A histidine lies on a strand at the centre of this site on ribosome hibernation promoting factor from Verrucomicrobiaceae, near two alanines and further histidines. An 88-residue minibinder lays its third and fourth helices against these strands and an adjoining loop. The structures and binding effects described here are all computed, and none has been measured.

Target sequence: MQLHLSPRNLKLTAAIHQYAAEKVLHLEDLAEEIMAAHVVLINDEAARAQKKFTVKAHLAVPGPDIHAQESGEDLYAALDKVTAKLARQLRKRHTALIDKKRQKKQRLKEAAKKRGA

Starting binder: MSELERFFREFERLLRSERFEDPRYRRALARKYRERKEELRRLAEREGFGGTFSFLVRLAEASDEEMVEWLRRIWRKFLEYYLRRKRQ

Co-folded model of the target and the binder:
């Protein structure tokens, strides 16, 4: 998976980069088709303390759009929330793909029986 | 050739040009393609590329200079995947 972090009004330190990379790259355990991830890290000085940091993330995967956004007082906490939302979406996508594959396999099996006489 | 495939090939040419490194040019392209974006999104959704299309569009609209090289690399991988799927 190709990962890019885009900071806005904050310095992208090695610690932030390492933490974000670990959280996001772990998502590959839930899906093998993630081509890329783009994470925007925003320090909004005009916002209330509870929404000082905003994290926006998008994943390039086949199928429906997968993205999440969270805000928080703590950048690392906002990252945790975003990756948890992405993980939930990826698990739902994985389950749907498995069900679709099973249904297709069953239909082909039944069609083969009807032709085999 | 489908309208979506024509767009992907056209965009590859634009992406590889030296002009694409200029953020003013990228913003002008985004404005030019704004009305077509919805039509292309619908076509991409029908072919199972809706999420990927949305990702690429959002990325192309970003003004981050580091994103140009990254977008070129990702676009090549996406185009390879798209063309392979069309050849079934």
């Amino acid at each position: 998976m190709q990962l890019h972090l885009s900071p806005r009004n904050l310095k992208l330190t090695a610690a932030i980069h390492q933490y974000a990379a670990e959280k996001v790259l772990h998502l590959e355990d839930l899906a093998e088709e993630i081509m890329a991830a783009h994470v925007v890290l925003i320090n909004d000085e005009a916002a209330r303390a509870q929404k000082k940091f905003t994290v926006k993330a998008h994943l390039a995967v086949p199928g429906p759009d997968i993205h999440a956004q969270e805000s928080g007082e703590d950048l690392y906490a906002a990252l945790d929330k975003v990756t948890a939302k992405l993980a939930r979406q990826l698990r739902k996508r994985h389950t749907a793909l498995i069900d679709k594959k099973r249904q297709k396999k069953q239909r082909l099996k039944e069609a083969a029986k009807k032709r085999g006489a | 050739m489908s309208e979506l495939e024509r767009f992907f090939r056209e965009f590859e040419r634009l992406l590889r040009s030296e002009r694409f490194e200029d953020p003013r040019y990228r913003r002008a392209l985004a404005r030019k393609y704004r009305e077509r974006k919805e039509e292309l999104r619908r076509l991409a959704e029908r072919e199972g590329f809706g999420g990927t299309f949305s990702f690429l569009v959002r990325l192309a609209e970003a003004s981050d200079e580091e994103m140009v090289e990254w977008l070129r690399r990702i676009w090549r991988k996406f185009l390879e995947y798209y063309l392979r799927r069309k050849r079934q």

Every change is made in the binder, and each mutant is built on and compared with the running best, initially the starting design.

## Mutant 1

Changing glycine 50 to tyrosine and arginine 73 to phenylalanine is predicted to weaken binding. Beforehand, Gly50 only grazes target Gly63, as Arg73 does target Gln2. The mutant cannot be placed reliably, and such light contacts do not explain the loss.

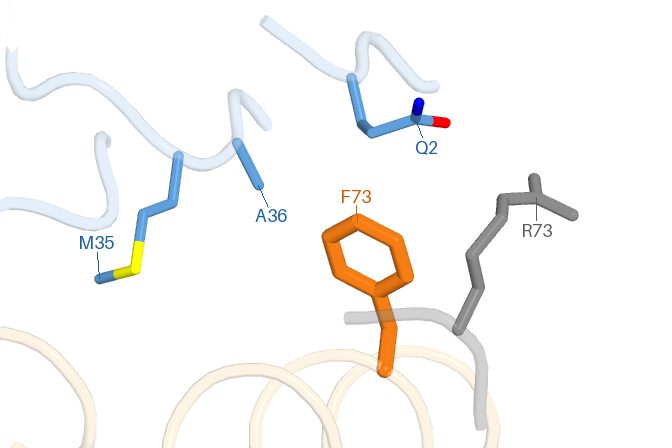
Arginine 73 to phenylalanine is overlaid on the earlier pose, with the old side chain gray, the new one orange, and target Gln2, Met35 and Ala36 blue. Dashes in these pictures mark polar contacts in a single prediction; the discussion ignores those that don't recur across predictions.

## Mutant 2

With phenylalanine 55 to threonine and methionine 67 to tyrosine, predicted binding is reduced. Phe55 covers target Ala36 to His38 and His58 to Ala60, while Met67 meets target His4 and His38. The new arrangement is uncertain, but threonine is probably too small to span both strands.

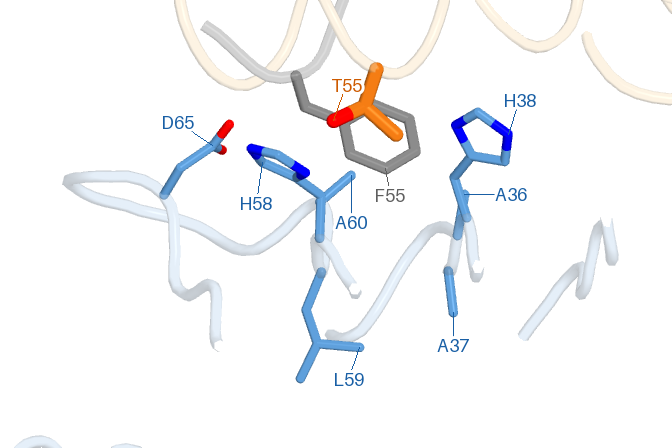
Phenylalanine 55 to threonine is shown with target Ala36, His38, His58 and Ala60.

## Mutant 3

The pairing of phenylalanine 55 to histidine and glutamate 66 to leucine is expected to hurt. No dependable complex emerges. Histidine keeps a ring but may be too polar for the target's alanines, and replacing Glu66 could disturb its contact with target His4.

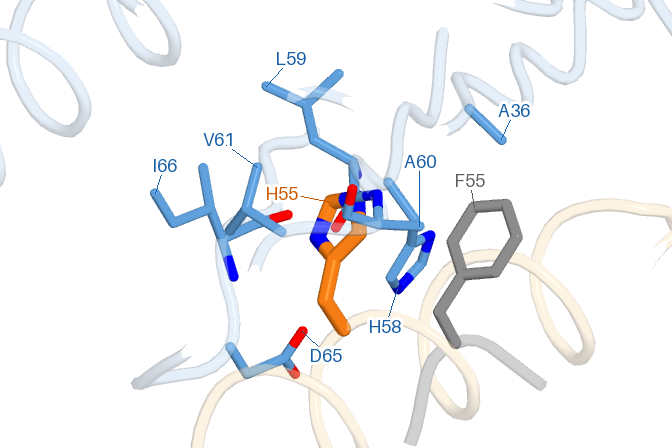
Phenylalanine 55 to histidine is overlaid on the earlier pose beside target Ala36, His58 and Ala60.

## Mutant 4

A mutant carrying serine 54 to asparagine and glutamate 66 to asparagine comes out behind in the prediction. Ser54 has no stable partner, whereas Glu66 rests against target His4. Lost reach or charge at position 66 might matter, although the new contacts are unresolved.

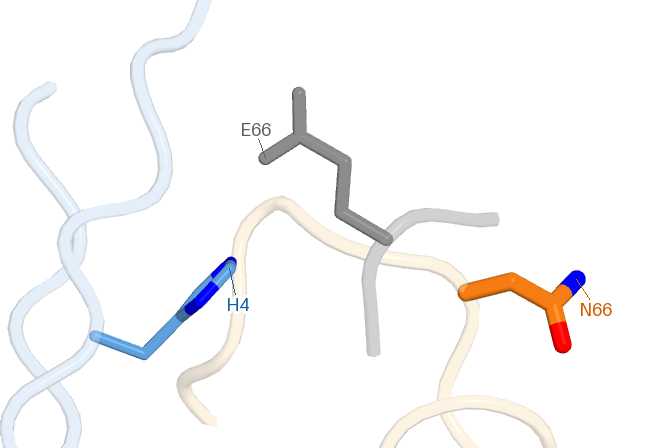
Glutamate 66 to asparagine is superimposed on the earlier pose near target His4.

## Mutant 5

After changing glycine 50 to arginine and threonine 52 to leucine, the design is predicted to bind worse. Gly50 contributes little contact, but Thr52 hydrogen-bonds to the backbone of target Val61. Leucine has no hydroxyl for that bond, a plausible cost even though the mutant's position is unclear.

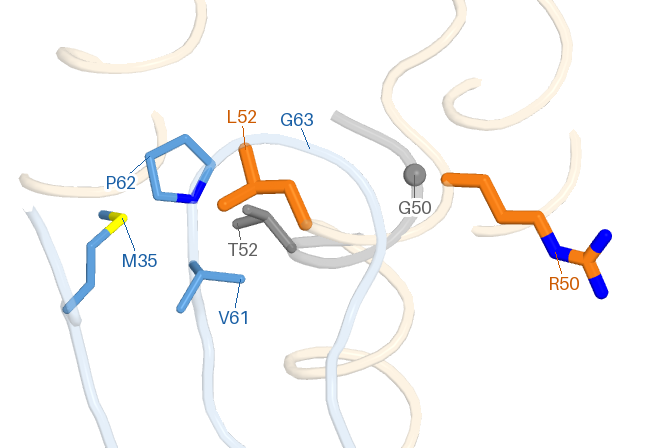
Threonine 52 to leucine and glycine 50 to arginine appear with target Val61, Pro62 and Gly63.

## Mutant 6

Together, threonine 52 to phenylalanine and aspartate 64 to tyrosine reduce predicted binding. Asp64 only brushes target Arg8, so the missing Thr52 hydroxyl is again the likelier cause, though there is no trustworthy model of the complex to check.

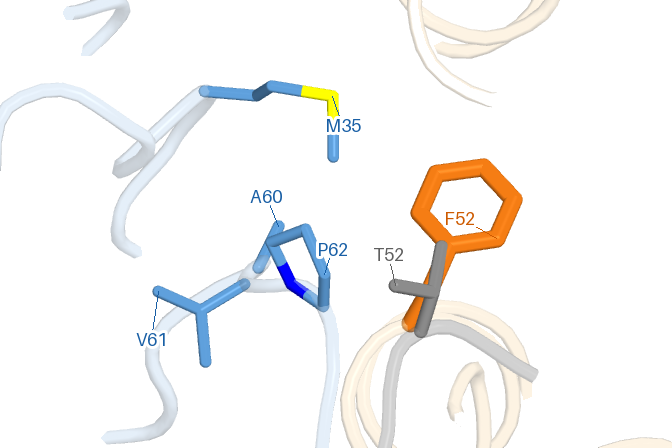
Threonine 52 to phenylalanine is shown beside target Met35, Val61 and Pro62.

## Mutant 7

Changing serine 63 to proline and tryptophan 70 to phenylalanine is predicted to strengthen binding. Pro63 comes just within reach of target Arg8 and may stiffen the loop before the fourth helix. The smaller Phe70 keeps tryptophan's contacts with target Gln2, Leu3 and His4 but gives up Ala36 to His38, so contacts alone do not explain the gain. Both changes enter the running best.

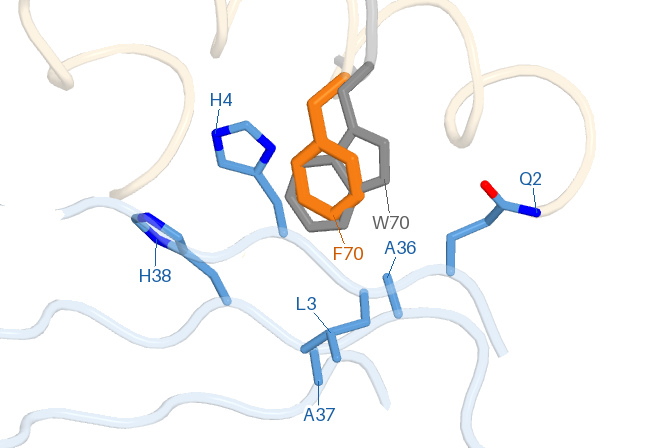
Tryptophan 70 to phenylalanine appears with target Gln2 to His4 and Ala36 to His38.

## Mutant 8

With phenylalanine 49 to asparagine and glycine 51 to tyrosine, the design comes out far behind in the prediction. Phe49 hardly meets target Gly63, but Gly51 forms a backbone hydrogen bond with it. The mutant finds no convincing placement, perhaps because tyrosine crowds this close approach.

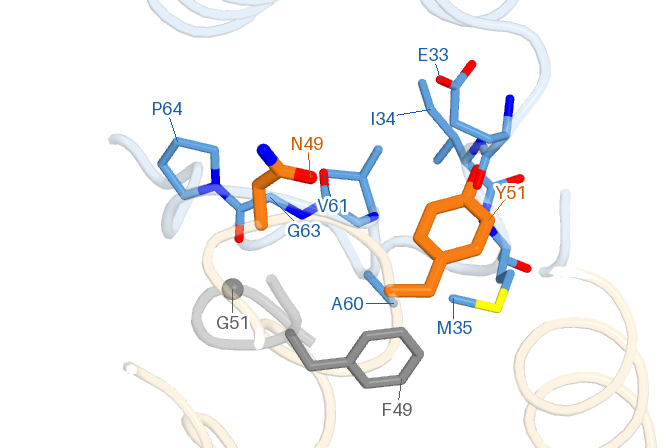
Glycine 51 to tyrosine and phenylalanine 49 to asparagine are overlaid on the earlier pose near target Glu33 to Met35 and Ala60 to Pro64.

## Mutant 9

Combining glycine 51 to glutamine with lysine 77 to isoleucine is expected to hurt. Lys77 lies at the fringe of target Gln2 and Met35. The new contacts are unknown, but glutamine may also be too large where Gly51 meets the target loop.

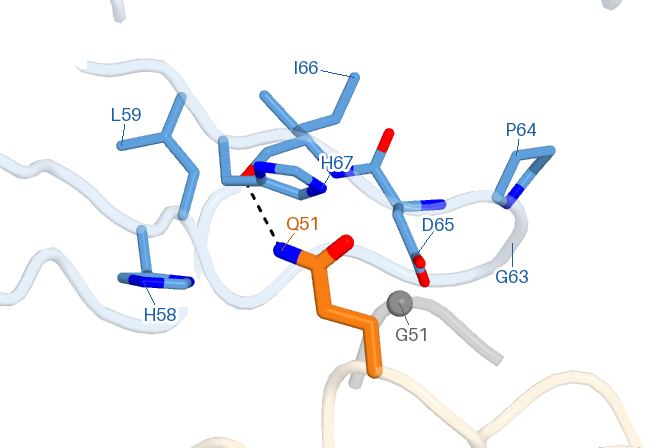
Glycine 51 to glutamine is shown with target Gly63, Pro64 and Asp65.

## Mutant 10

Predicted binding is sharply reduced by arginine 58 to glutamate with phenylalanine 70 to glutamate. Arg58 lies against target His58, and Phe70 against target Gln2 to His4. The resulting geometry is uncertain, but trading a packed ring for a charge that prefers water is probably costly.

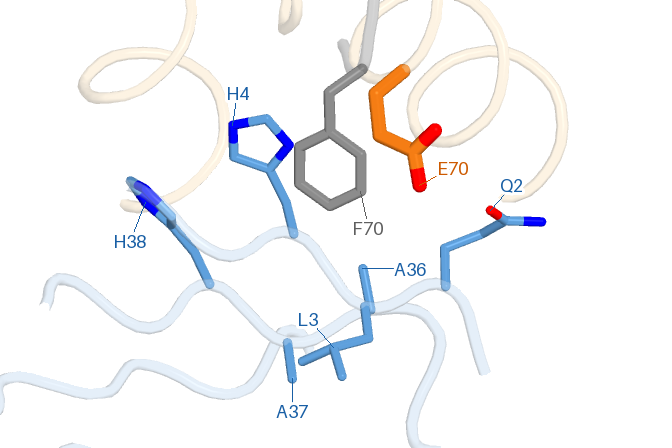
Phenylalanine 70 to glutamate appears beside target Gln2, Leu3, His4 and His38.

## Mutant 11

The mutant with phenylalanine 55 to leucine and glutamate 66 to lysine is predicted to bind much worse. It has no well-defined bound position. Leucine is hydrophobic but may not replace the flat ring across the target's strands, and lysine reverses the charge beside target His4.

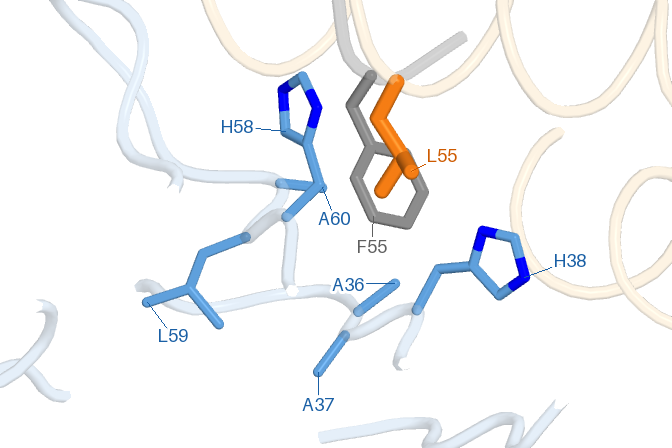
Phenylalanine 55 to leucine is shown with target Ala36, His38, His58 and Ala60.

## Mutant 12

Changing glycine 48 to threonine and leucine 59 to glutamine is expected to hurt greatly. Gly48 makes a backbone hydrogen bond to target Gly63, and Leu59 sits against target His38. Threonine might strain the binder's loop and glutamine weaken nonpolar packing, but no reliable structure supports either idea.

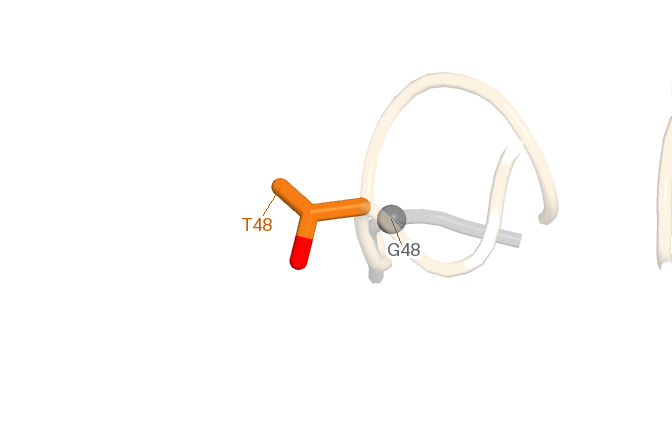
Glycine 48 to threonine is overlaid on the earlier pose, with no target residue close enough to draw.

## Mutant 13

With arginine 58 to threonine and alanine 62 to leucine, predicted binding is greatly improved. Leu62 reaches target His38, where alanine has no lasting contact, while Thr58 largely withdraws from target His58. The backbone bonds from Gly48 and Gly51 to target Gly63 give way to one from Thr52. Ser54 gains a hydrogen bond to target Asp65, and Lys77 settles against target Met35. The leucine is a plausible contributor, though it is not tested alone. Both changes join the running best.

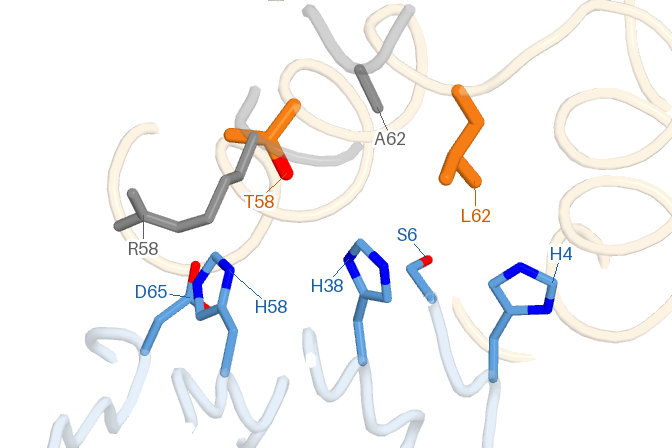
Arginine 58 to threonine and alanine 62 to leucine appear with target His38, His58 and Asp65.

## Mutant 14

A mutant combining glycine 51 to alanine and threonine 58 to arginine comes out ahead in the prediction. Alanine's methyl turns a glancing approach into packing against target Gly63 and Pro64, suggesting room for a small side chain. Arg58 regains target His58. Phe70 also reaches target Ala36 and Tyr81 target Glu33, although Ser54 loses its hydrogen bond. Either change could account for the gain, and both are carried forward.

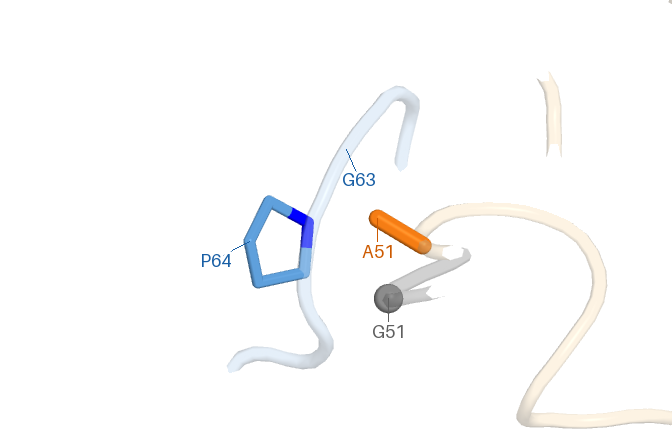
Glycine 51 to alanine is shown beside target Gly63 and Pro64.

## Mutant 15

Changing glycine 50 to glutamate and arginine 58 to serine is predicted to weaken binding markedly. Position 50 has no stable target contact either way, while Ser58 scarcely reaches target His58, and Glu66 loses a salt bridge to target Arg8. Because the short Thr58 is tolerated in mutant 13, lost length may not be the whole explanation.

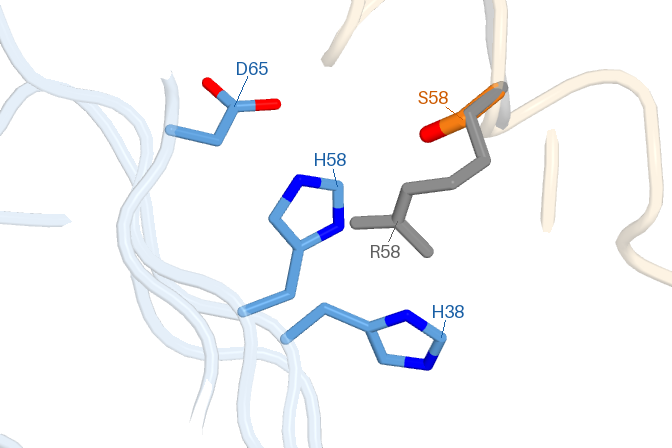
Arginine 58 to serine appears with target His38, His58 and Asp65.

## Mutant 16

With phenylalanine 55 to isoleucine and isoleucine 74 to leucine, the design is predicted to bind far worse. Of the ring's contacts with target Ala36, His38, His58, Ala60 and Asp65, Ile55 retains only Ala60. Leu74 keeps target Gln2 but loses Ala36. Both replacements are hydrophobic, which suggests that shape matters here.

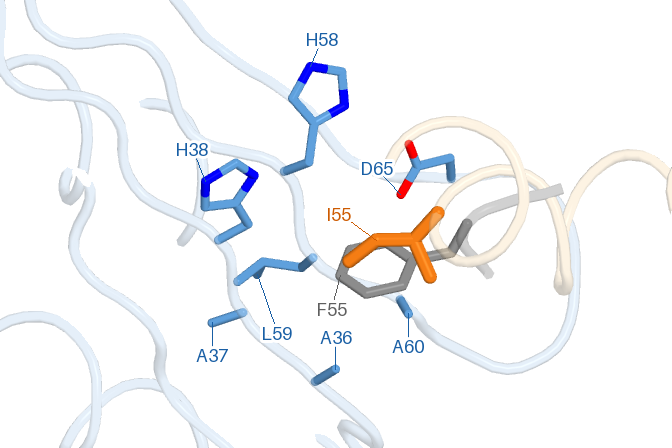
Phenylalanine 55 to isoleucine is shown with target Ala36, His38, His58 and Ala60.

## What the predictions favor

The best design overall is mutant 14, which is predicted to bind far better than the start. It carries glycine 51 to alanine, alanine 62 to leucine, serine 63 to proline and tryptophan 70 to phenylalanine.

Final binder: MSELERFFREFERLLRSERFEDPRYRRALARKYRERKEELRRLAEREGFGATFSFLVRLAELPDEEMVEFLRRIWRKFLEYYLRRKRQ

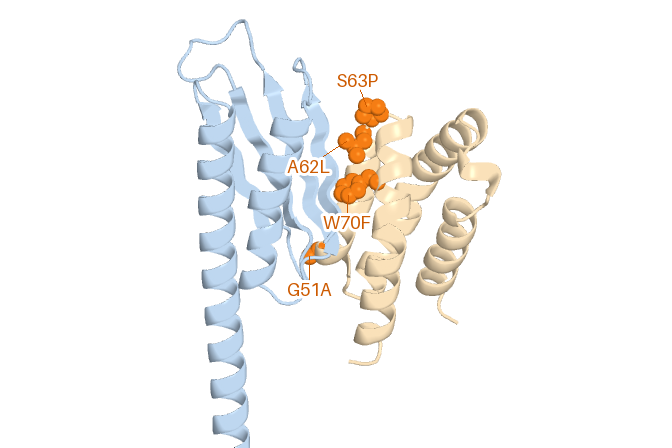
The final complex shows the target in pale blue and the binder in pale orange, with side chains that differ from the start as orange spheres.

The predictions favor nonpolar cover over the target's strands: aromatic Phe55 and Phe70 around target Ala36 and His38, supported by Leu62, Ile74 and Phe78. At the target loop they favor a small residue at binder position 51 and a hydrogen-bonding one at 52. Long, charged side chains suit the rim, where binder Arg58 meets target His58, Arg73 hydrogen-bonds to target Gln2, and Glu66 and Arg84 form salt bridges with target Arg8 and Glu33, respectively.

Designs fare worse in the predictions when they replace Phe55, Glu66 or Gly50, put bulk at position 51, remove the hydroxyl at 52, or make positions 58 and 70 acidic. Because the changes come in pairs, each preference for a single position remains an inference.